# Recognising an acidic helical surface on a HEPN domain

## The chemical problem

The target is a HEPN domain-containing protein from an unclassified Cellulomonas; the sequence shown may be one domain of it. The binder is a minibinder of 92 residues.

Target sequence: MTPARRTELSRMVTAGELEQVPVDPVVCRTMVEQARRHGRTAAAGRDLGDQEGAFQLAYDGCRKVALALVLAFGVRPSGDRGHHADTFAAAAAILRNHSTQVGVRQSLDDAADLRFARSGAEYRAEVVSADTVDDALAILDELLAGLEPVMERRLSAT

Starting binder: MLTRAERERLAREYLPQIVSLFAQWLASGRRDGDLMFRLRRRLRQHLLVTAPWPDIEVHNGDDSNFYVRRRGRWVAVLWEEAAEVTIRVYGQ

Structure prediction before any mutation:
């Protein structure tokens, strides 16, 4: 398990996509709690008819729980722009060596794919469907269930 | 943890959705990002219950195909031919 994790995370750091940072367990746990609150608020917003708002909050929740895991491993995406793809890719690399659930890696790939629905709405005035909002909320729940235990085991080992 | 019967039931549930979403996405001129997201997720869901491997990647192909790779090898292909949508899973 070690060579695959070492290869991809190390490659990303060497390529300048990630940078090493000190681990702050309070920040990691706070981001998970923020993601959880975003999920609850997004579900309420969907129920009130704000589907685009619900989608954006659910997506941001997915990003935050993935980032919390990445931060727990002492790295973050480089630069001020905050490359979301690098966050999901780094989280996926971590899970290859620490995965305890079938399908969590696929949930990360689904989260990264949410950008396709975002891009259509931003550039072509396309509407995010109710099914996509429901999927974004489900993906967030899957990531919270799958990534938080890995994060906590990492933080506890330190 | 899913039983074999539960996996088979879910696979039968997901497959018509994949076919329908792919047809709709093709009809949109391959431009609808919402449909593409939903299609790719349903494909992952179907493959997760039919081929429960953790390292499945879904890619858009150059020929408006979708293909699935695992460790650099193709394990499934989704394509349209003669107005029919086909999925083929290799190695199983």
């Amino acid at each position: 398990m070690t060579p695959a994790r070492r290869t991809e995370l190390s490659r990303m750091v060497t390529a300048g996509e990630l940078e090493q940072v000190p681990v702050d367990p309070v920040v990691c746990r706070t981001m998970v709690e923020q993601a959880r609150r975003h999920g609850r608020t997004a579900a309420a917003g969907r129920d009130l008819g704000d589907q685009e708002g619900a989608f954006q909050l659910a997506y941001d929740g997915c990003r935050k729980v993935a980032l919390a895991l990445v931060l727990a491993f002492g790295v973050r995406p480089s630069g001020d722009r905050g490359h979301h793809a690098d966050t999901f890719a780094a989280a996926a690399a971590i899970l290859r060596n620490h995965s305890t659930q079938v399908g969590v890696r696929q949930s990360l790939d689904d989260a990264a794919d949410l950008r396709f629905a975002r891009s259509g709405a931003e550039y072509r005035a396309e509407v995010v469907s109710a099914d996509t909002v429901d999927d974004a909320l489900a993906i967030l729940d899957e990531l919270l269930a799958g990534l938080e235990p890995v994060m906590e085991r990492r933080l506890s080992a330190t | 943890m899913l039983t074999r019967a539960e996996r088979e039931r879910l696979a039968r549930e997901y497959l018509p959705q994949i076919v329908s979403l792919f047809a709709q996405w093709l009809a949109s001129g391959r431009r609808d990002g919402d449909l593409m997201f939903r299609l790719r997720r349903r494909l992952r869901q179907h493959l997760l219950v039919t081929a429960p491997w953790p390292d499945i990647e879904v890619h858009n192909g150059d020929d408006s195909n979708f293909y699935v790779r695992r460790r650099g090898r193709w394990v499934a292909v989704l394509w349209e031919e003669a107005a029919e949508v086909t999925i083929r899973v290799y190695g199983q």

Every structure and every effect on binding described here is a computational prediction, not a measurement.

The site combines two kinds of chemistry. Target residues D109, D110, D113, D131, D135 and E142 make much of it acidic, while L114, F116 and I139 offer greasy surface between the charges. Target R96 and R105 add a smaller basic patch. A binder must therefore answer charge and bury hydrophobic surface at once.

The starting binder meets the site mainly with its helix 2. There R38, R40, R41, R42 and R44 pair with target acids, F37 packs among D113, L114, T132, D135 and I139, and D34 hydrogen-bonds to S129 and T132. In a nearby loop, binder D55 forms salt bridges with target R96 and R105. Binder D32, also in a loop, lies close to target E126, a pairing of like charges. Each step below is compared with the best design so far, the reference.

## Step 1: M to E at position 1, H to F at 46, A to P at 76

M1 lies in a loop at the binder's start, H46 in helix 2 and A76 in strand 3. None has a steady contact with the target in the starting design.

Carrying these three swaps, the complex is predicted to be more stable than the reference, and all three are carried forward. The new residues do not touch the target either. Elsewhere, binder H59 now packs on R105 and hydrogen-bonds to D109, and the backbone of N60 hydrogen-bonds to D109; the D55 salt bridge with R105 and the P54 backbone hydrogen bond to Q106 are lost. These contacts do not explain the gain clearly, and the swaps cannot be ranked among themselves.

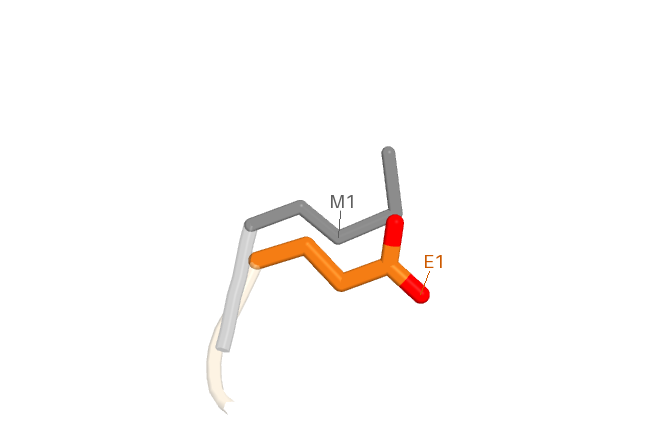
Close-up of the swap M to E at position 1, with the old side chain gray, the new one orange and target residues blue; no target residue is close enough to be drawn. Each close-up shows one of several predicted models, with close polar atoms joined by dashes; the text counts only contacts that most of the models share.

## Step 2: R to L at position 38, R to Q at 41, E to R at 57

In helix 2 of the reference, R38 forms a salt bridge with D131 and a hydrogen bond to S129, while R41 forms salt bridges with D110, D135 and E142. In strand 1, E57 pairs with target R105.

Judged against the reference, the trio is predicted to confer greatly diminished binding, and the reference stands. No reliable pose emerges, so there are no new contacts to read. A likely reason is charge: two positive partners for the acids vanish, and R57 would face a target arginine.

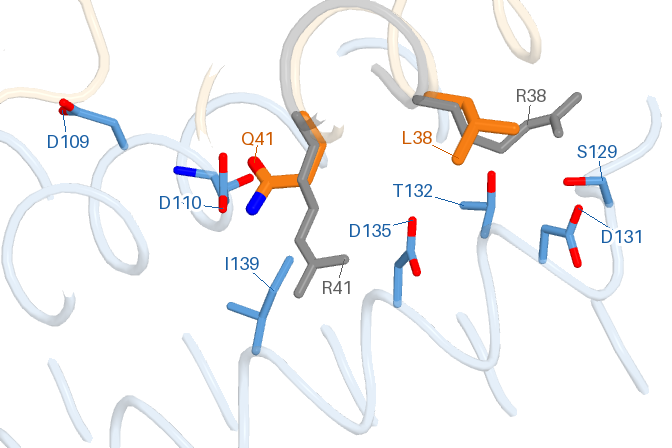
Close-up of the swaps R to Q at position 41 and R to L at 38, laid onto the earlier design's pose, with target D110, D131, D135 and I139 among the residues drawn.

## Step 3: R to E at position 38, R to K at 40

R38 holds D131 and S129 as before. Its helix 2 neighbour R40 forms a salt bridge with D113 and packs on F116.

If this pair is introduced, binding to the target is predicted to weaken greatly, so neither swap is kept. The model cannot place the variant with confidence. E38 would probably repel D131, whereas K40 at least keeps its positive charge; the pair does not show how much each contributes.

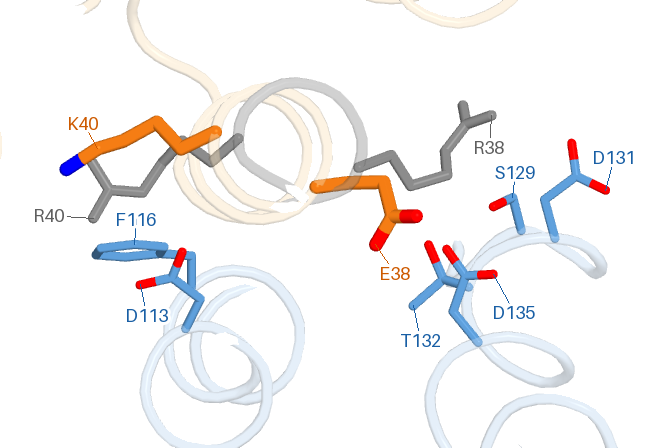
Close-up of the swaps R to E at position 38 and R to K at 40, laid onto the earlier design's pose, with target D113, F116, S129 and D131 among the residues drawn.

## Step 4: R to F at position 38, R to D at 40, E to Q at 57

These swaps touch three charge pairs: R38 with D131, R40 with D113, and E57 with R105.

The predicted affinity for the target worsens by a large margin, and the reference is unchanged. The binding pose becomes uncertain. The plausible cause is lost charge pairing, made worse at position 40, where D40 would bring a negative charge towards D113.

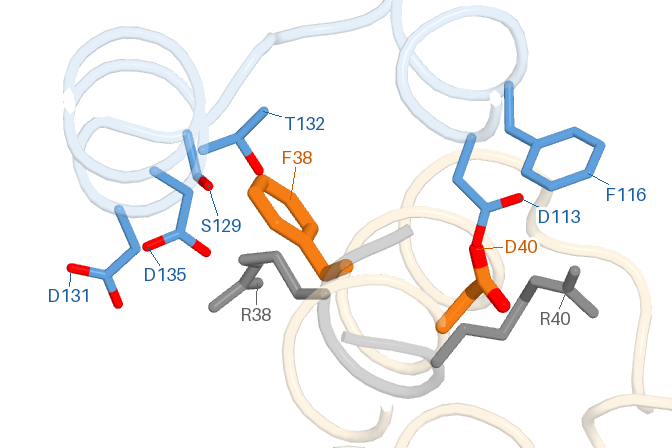
Close-up of the swaps R to F at position 38 and R to D at 40, laid onto the earlier design's pose, with target D113, F116, D131 and D135 among the residues drawn.

## Step 5: R to E at position 41, R to Q at 44, L to Y at 48

All three sit in helix 2. R41 pairs with D110, D135 and E142, R44 with D110 and D113, and L48 packs on Q106.

When the three are applied, contact with the target is expected to weaken severely; the reference stays in place. No dependable arrangement of the complex is found. The reversed charge at E41 probably repels the acids, and Q44 has no charge with which to answer them. The part played by Y48 cannot be separated.

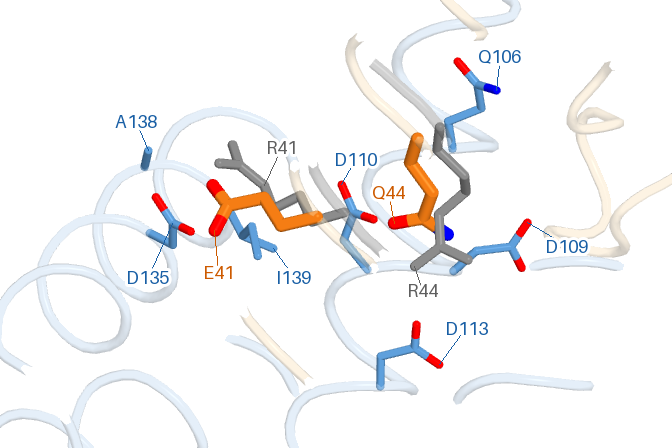
Close-up of the swaps R to E at position 41 and R to Q at 44, laid onto the earlier design's pose, with target D109, D110, D113 and D135 among the residues drawn.

## Step 6: R to G at position 41, R to A at 44

The same two arginines are now cut back to very small residues. In the reference, R41 also packs on D110, D135 and I139, and R44 on D109.

Carrying this pair, the complex is predicted to be much less stable than the reference, which remains the design to build on. The interface is no longer confidently modelled. G41 and A44 offer neither the positive charge nor the length of arginine, which probably leaves the acids unanswered.

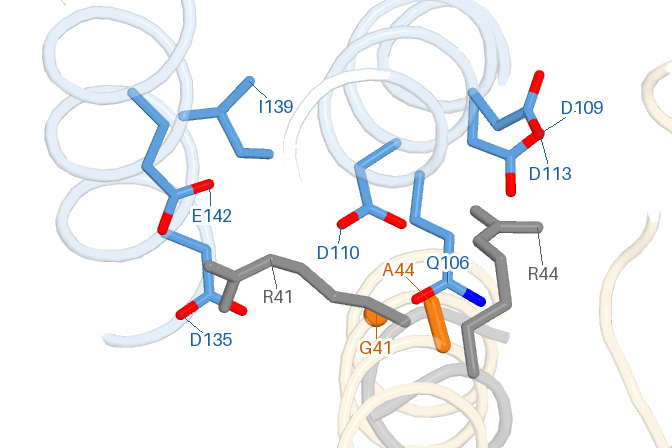
Close-up of the swaps R to G at position 41 and R to A at 44, laid onto the earlier design's pose, with target D110, D113, D135 and E142 among the residues drawn.

## Step 7: F to L at position 37, V to A at 58

F37, in helix 2, packs on D113, L114, T132, D135 and I139. V58, in strand 1, makes only slight contact with Q106 and D109.

Judged against the reference, the pair is predicted to confer much poorer binding and is set aside. No trustworthy pose remains. Leucine is greasy but smaller than phenylalanine and not aromatic, so it may fill the site less well; the accompanying V58A keeps this from being a clean test.

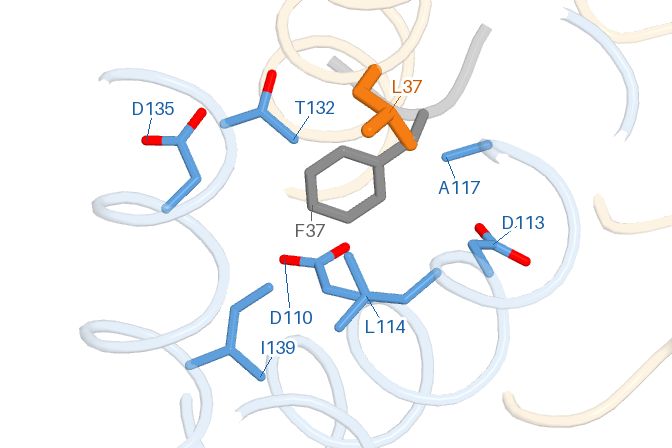
Close-up of the swap F to L at position 37, with target D113, L114, T132 and I139 among the residues drawn.

## Step 8: F to Y at position 37, R to Y at 40

F37 again leaves its packed position, this time for a tyrosine, while R40 gives up its salt bridge with D113.

If both tyrosines are introduced, binding to the target is predicted to weaken greatly, and the reference holds. The variant has no well-defined placement. Y37 keeps the ring but adds a polar hydroxyl, and Y40 lacks the positive charge that suits D113; either change could contribute.

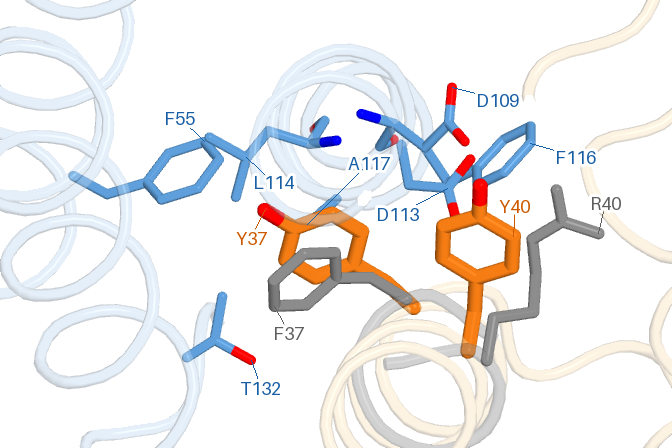
Close-up of the swaps F to Y at position 37 and R to Y at 40, laid onto the earlier design's pose, with target D113, L114, F116 and T132 among the residues drawn.

## Step 9: F to Y at position 37, R to Y at 38, R to Q at 44

These helix 2 swaps affect the packing of F37, the R38 contacts with S129, D131 and T132, and the R44 salt bridges with D110 and D113.

The predicted affinity for the target is far worse, and none of the three is retained. The modelled contacts cannot be trusted. Two positive charges are removed opposite target acids, which is the simplest likely reason.

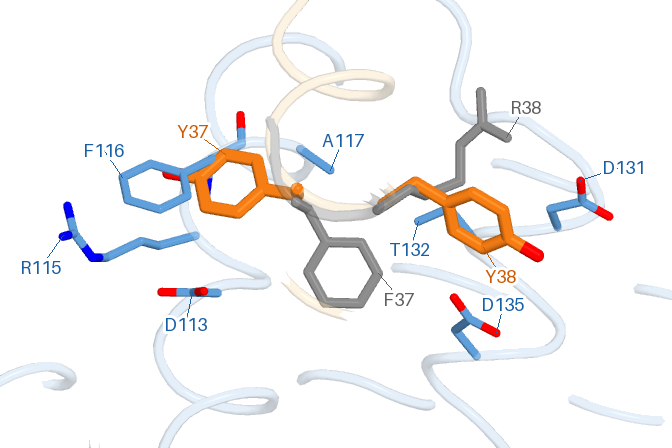
Close-up of the swaps F to Y at position 37 and R to Y at 38, laid onto the earlier design's pose, with target D113, F116, D131 and T132 among the residues drawn.

## Step 10: E to R at position 81

E81 lies in helix 3 and has no steady contact with the target.

When this single swap is applied, contact with the target is expected to strengthen, and R81 joins the reference. The new arginine does not reach the target either. Elsewhere, binder D63 gains a salt bridge with R115 and packs on F116. Why a change at position 81 should favour this is not evident from the contacts.

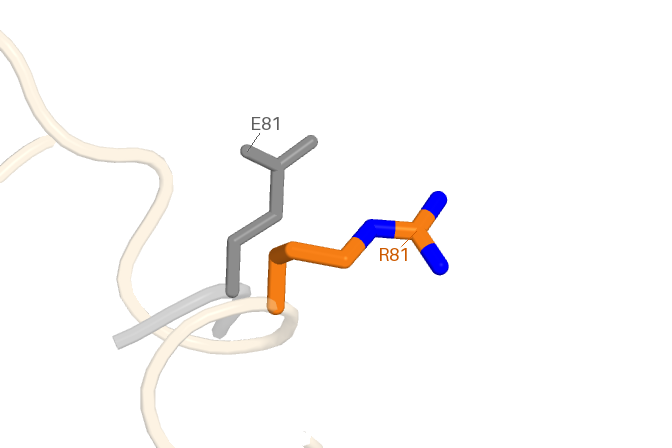
Close-up of the swap E to R at position 81; no target residue is close enough to be drawn.

## Step 11: F to R at position 37

This swap tests F37 alone, replacing its packing against D113, L114, T132, D135 and I139 with a long, charged side chain.

Carrying R37, the complex is predicted to be much less stable than the reference, which is kept. No confident interface is recovered. Although acids lie nearby, the charge does not compensate; arginine probably suits the greasy part of this contact poorly.

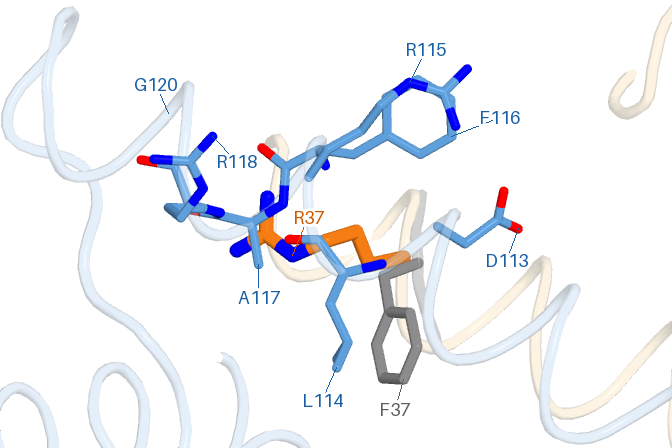
Close-up of the swap F to R at position 37, laid onto the earlier design's pose, with target D113, L114, F116 and A117 among the residues drawn.

## Step 12: D to N at position 34, F to N at 37, Q to E at 45

At the start of helix 2, the D34 side chain hydrogen-bonds to S129, including its backbone, and to T132. F37 packs as before, and Q45 lies at the edge of Q106 and D110.

Judged against the reference, the trio is predicted to confer severely diminished binding, and it is dropped. The docked position is left unresolved. N37 is small and polar where an aromatic ring had packed, a likely contributor, but the shares of N34 and E45 are unknown.

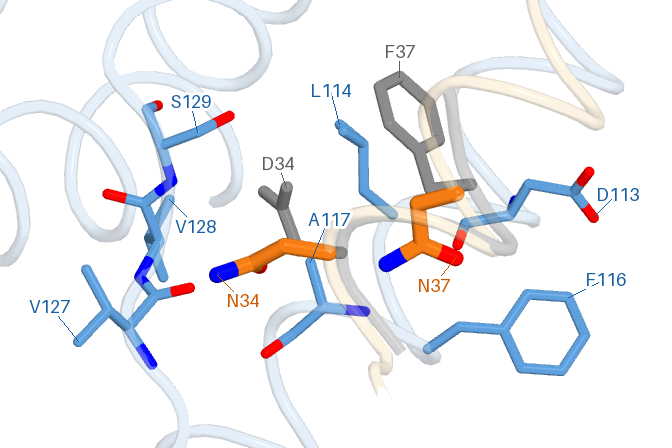
Close-up of the swaps F to N at position 37 and D to N at 34, laid onto the earlier design's pose, with target L114, F116, V128 and S129 among the residues drawn.

## Step 13: R to G at position 31, E to V at 57

R31, in a loop, makes marginal contact with R124 and E126. E57 forms its salt bridge with R105.

If the pair is introduced, binding to the target is predicted to weaken, though not drastically, and the reference remains. Neither G31 nor V57 has a steady target contact. The G33 backbone hydrogen bond to E126 and the packing of D34 on S129 and of H59 on R105 also disappear. Uncharged V57 cannot pair with R105, which may be part of the reason.

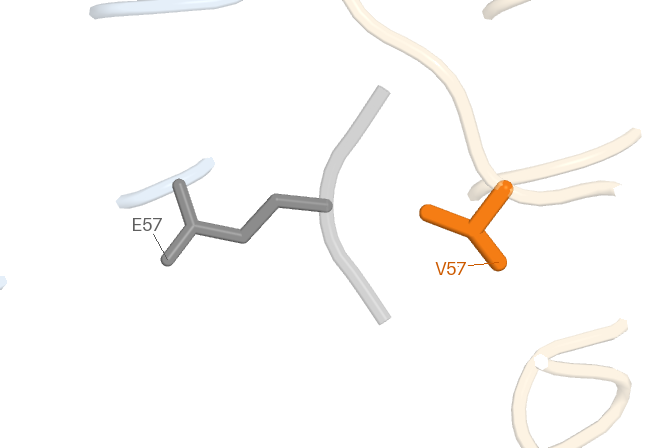
Close-up of the swap E to V at position 57, with the old binder laid onto the new pose; no target residue is close enough to be drawn.

## Step 14: R to Y at position 38, R to M at 42

R38 contacts S129, D131 and T132, and R42 forms a salt bridge with D135.

The predicted affinity for the target drops heavily, and both arginines stay in the reference. The model finds no settled pose. Neither tyrosine nor methionine carries the positive charge these acids appear to favour.

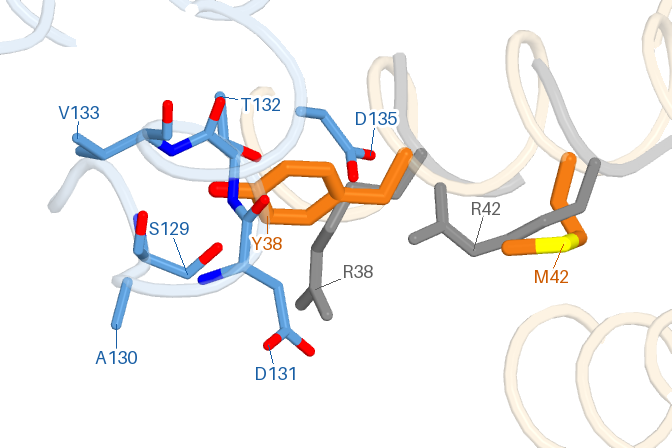
Close-up of the swaps R to Y at position 38 and R to M at 42, laid onto the earlier design's pose, with target S129, D131, T132 and D135 among the residues drawn.

## Step 15: F to L at position 37, R to H at 42, E to K at 57

The swaps combine the F37 packing position, the R42 pairing with D135 and the E57 pairing with R105.

When all three are applied, contact with the target is expected to weaken severely, and the reference carries on unaltered. The complex cannot be modelled reliably. K57 would set a positive charge against R105, a probable source of repulsion, though the other two swaps may matter as much.

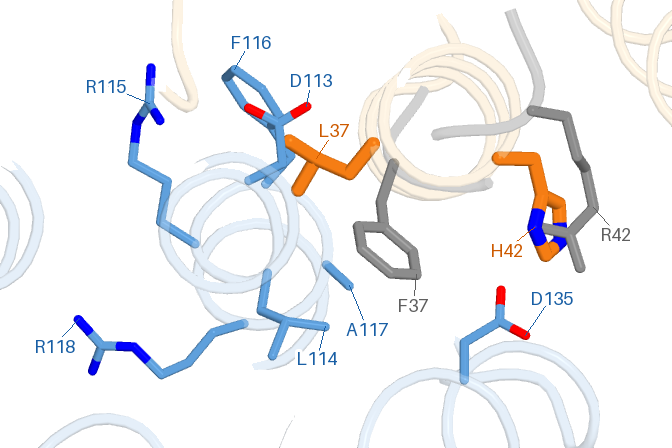
Close-up of the swaps F to L at position 37 and R to H at 42, laid onto the earlier design's pose, with target D113, L114, F116 and D135 among the residues drawn.

## Step 16: R to L at position 38, R to H at 42, V to N at 58

R38 and R42 pair with D131 and D135. The backbone of V58 hydrogen-bonds to Q106.

Carrying these swaps, the complex is predicted to be far less stable than the reference, which is retained. Again the pose is too uncertain to interpret. L38 gives up its charge, and histidine is a weaker positive partner than arginine, so poorer pairing with the acids is the likely theme.

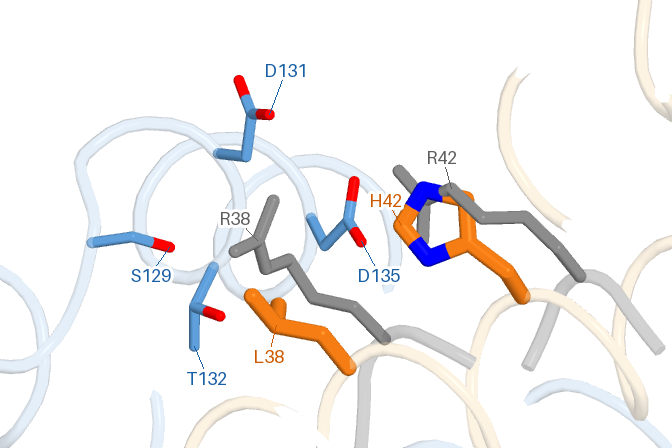
Close-up of the swaps R to L at position 38 and R to H at 42, laid onto the earlier design's pose, with target S129, D131, T132 and D135 drawn.

## Step 17: H to V at position 59, F to W at 66

H59, in strand 1, packs on R105 and hydrogen-bonds to D109. F66, in strand 2, has no steady target contact.

Judged against the reference, the pair is predicted to confer improved binding, and both swaps are carried forward. V59 now packs on P3, as does binder W74, and E57 gains a salt bridge with R96. The D63 contacts with R115 and F116 are lost. Greasy valine plausibly suits proline, but W66 still touches nothing on the target, and its share is unknown.

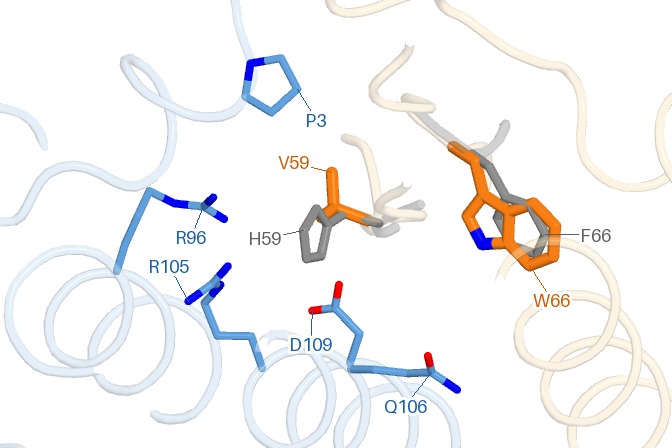
Close-up of the swaps H to V at position 59 and F to W at 66, with target P3, R96, R105 and D109 among the residues drawn.

## Step 18: F to Y at position 37, R to E at 41, N to D at 60

F37 and R41 hold their usual helix 2 contacts. In strand 1, N60 hydrogen-bonds to D109 through both backbone and side chain, and also to D113.

If the three are introduced, binding to the target is predicted to weaken greatly, and the reference is left as it was. No firm pose is obtained. E41 and D60 both add negative charge beside target acids, so repulsion is a reasonable inference.

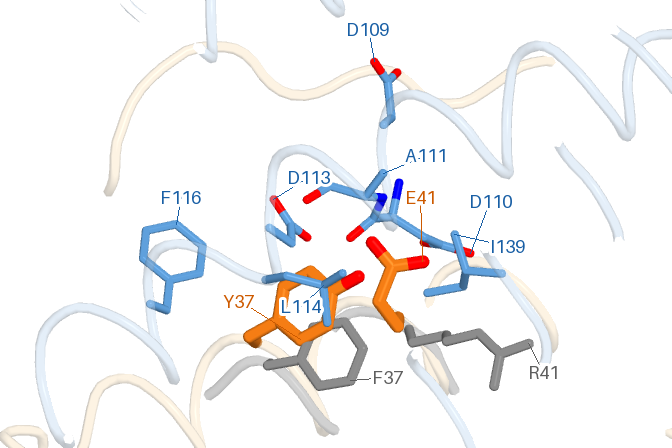
Close-up of the swaps F to Y at position 37 and R to E at 41, laid onto the earlier design's pose, with target D109, D110, D113 and I139 among the residues drawn.

## The final design

The best design is the reference set at step 17. It carries M1E, H46F, A76P, E81R, H59V and F66W, and is predicted to bind far better than the starting binder, in a confidently modelled pose.

Final binder: ELTRAERERLAREYLPQIVSLFAQWLASGRRDGDLMFRLRRRLRQFLLVTAPWPDIEVVNGDDSNWYVRRRGRWVPVLWERAAEVTIRVYGQ

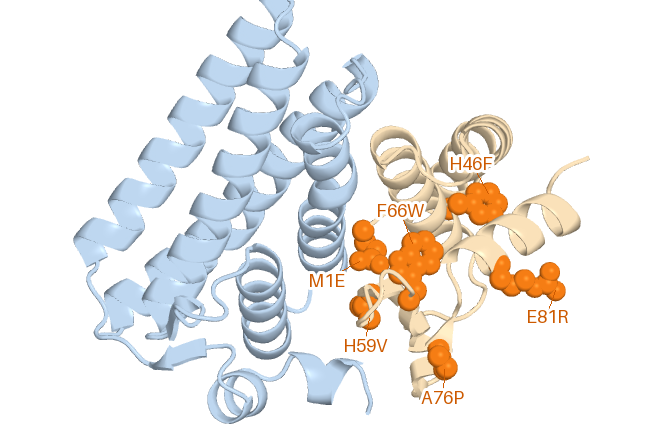
The whole final complex, with the target pale blue, the binder pale orange and the side chains that differ from the start shown as orange spheres.

## What this target wants from a binder

The predictions favor a helix that presents arginines to the acidic surface with one aromatic residue among them. In the final model, R38 pairs with D131, R40 with D113, R41 with D110, D135 and E142, R42 with D135, and R44 with D110 and D113. Every set of swaps that replaced any of these arginines fared far worse. None was replaced alone, so their individual weights remain open, but acidic replacements are the least attractive on simple charge grounds. Even R40K, which keeps the charge, appeared only in a failing pair.

Position 37 has the clearest evidence. Phenylalanine is favored, and arginine alone is predicted to be very harmful. Leucine, tyrosine and asparagine also appear only in much weaker variants, always alongside other swaps.

On strand 1, an acid at position 57 suits R96 and R105; arginine, lysine, glutamine and valine there all accompany weaker predictions, never in isolation. Valine at 59 fits a greasy contact with P3. Asparagine at 60 is worth keeping beside D109 and D113, though its only replacement, aspartate, came with two other swaps. D34, with its hydrogen bonds to S129 and T132, likewise deserves caution.

Finally, several favorable swaps, such as E81R, never touch the target. Positions away from the interface are therefore worth exploring, even when the contacts cannot say why they help.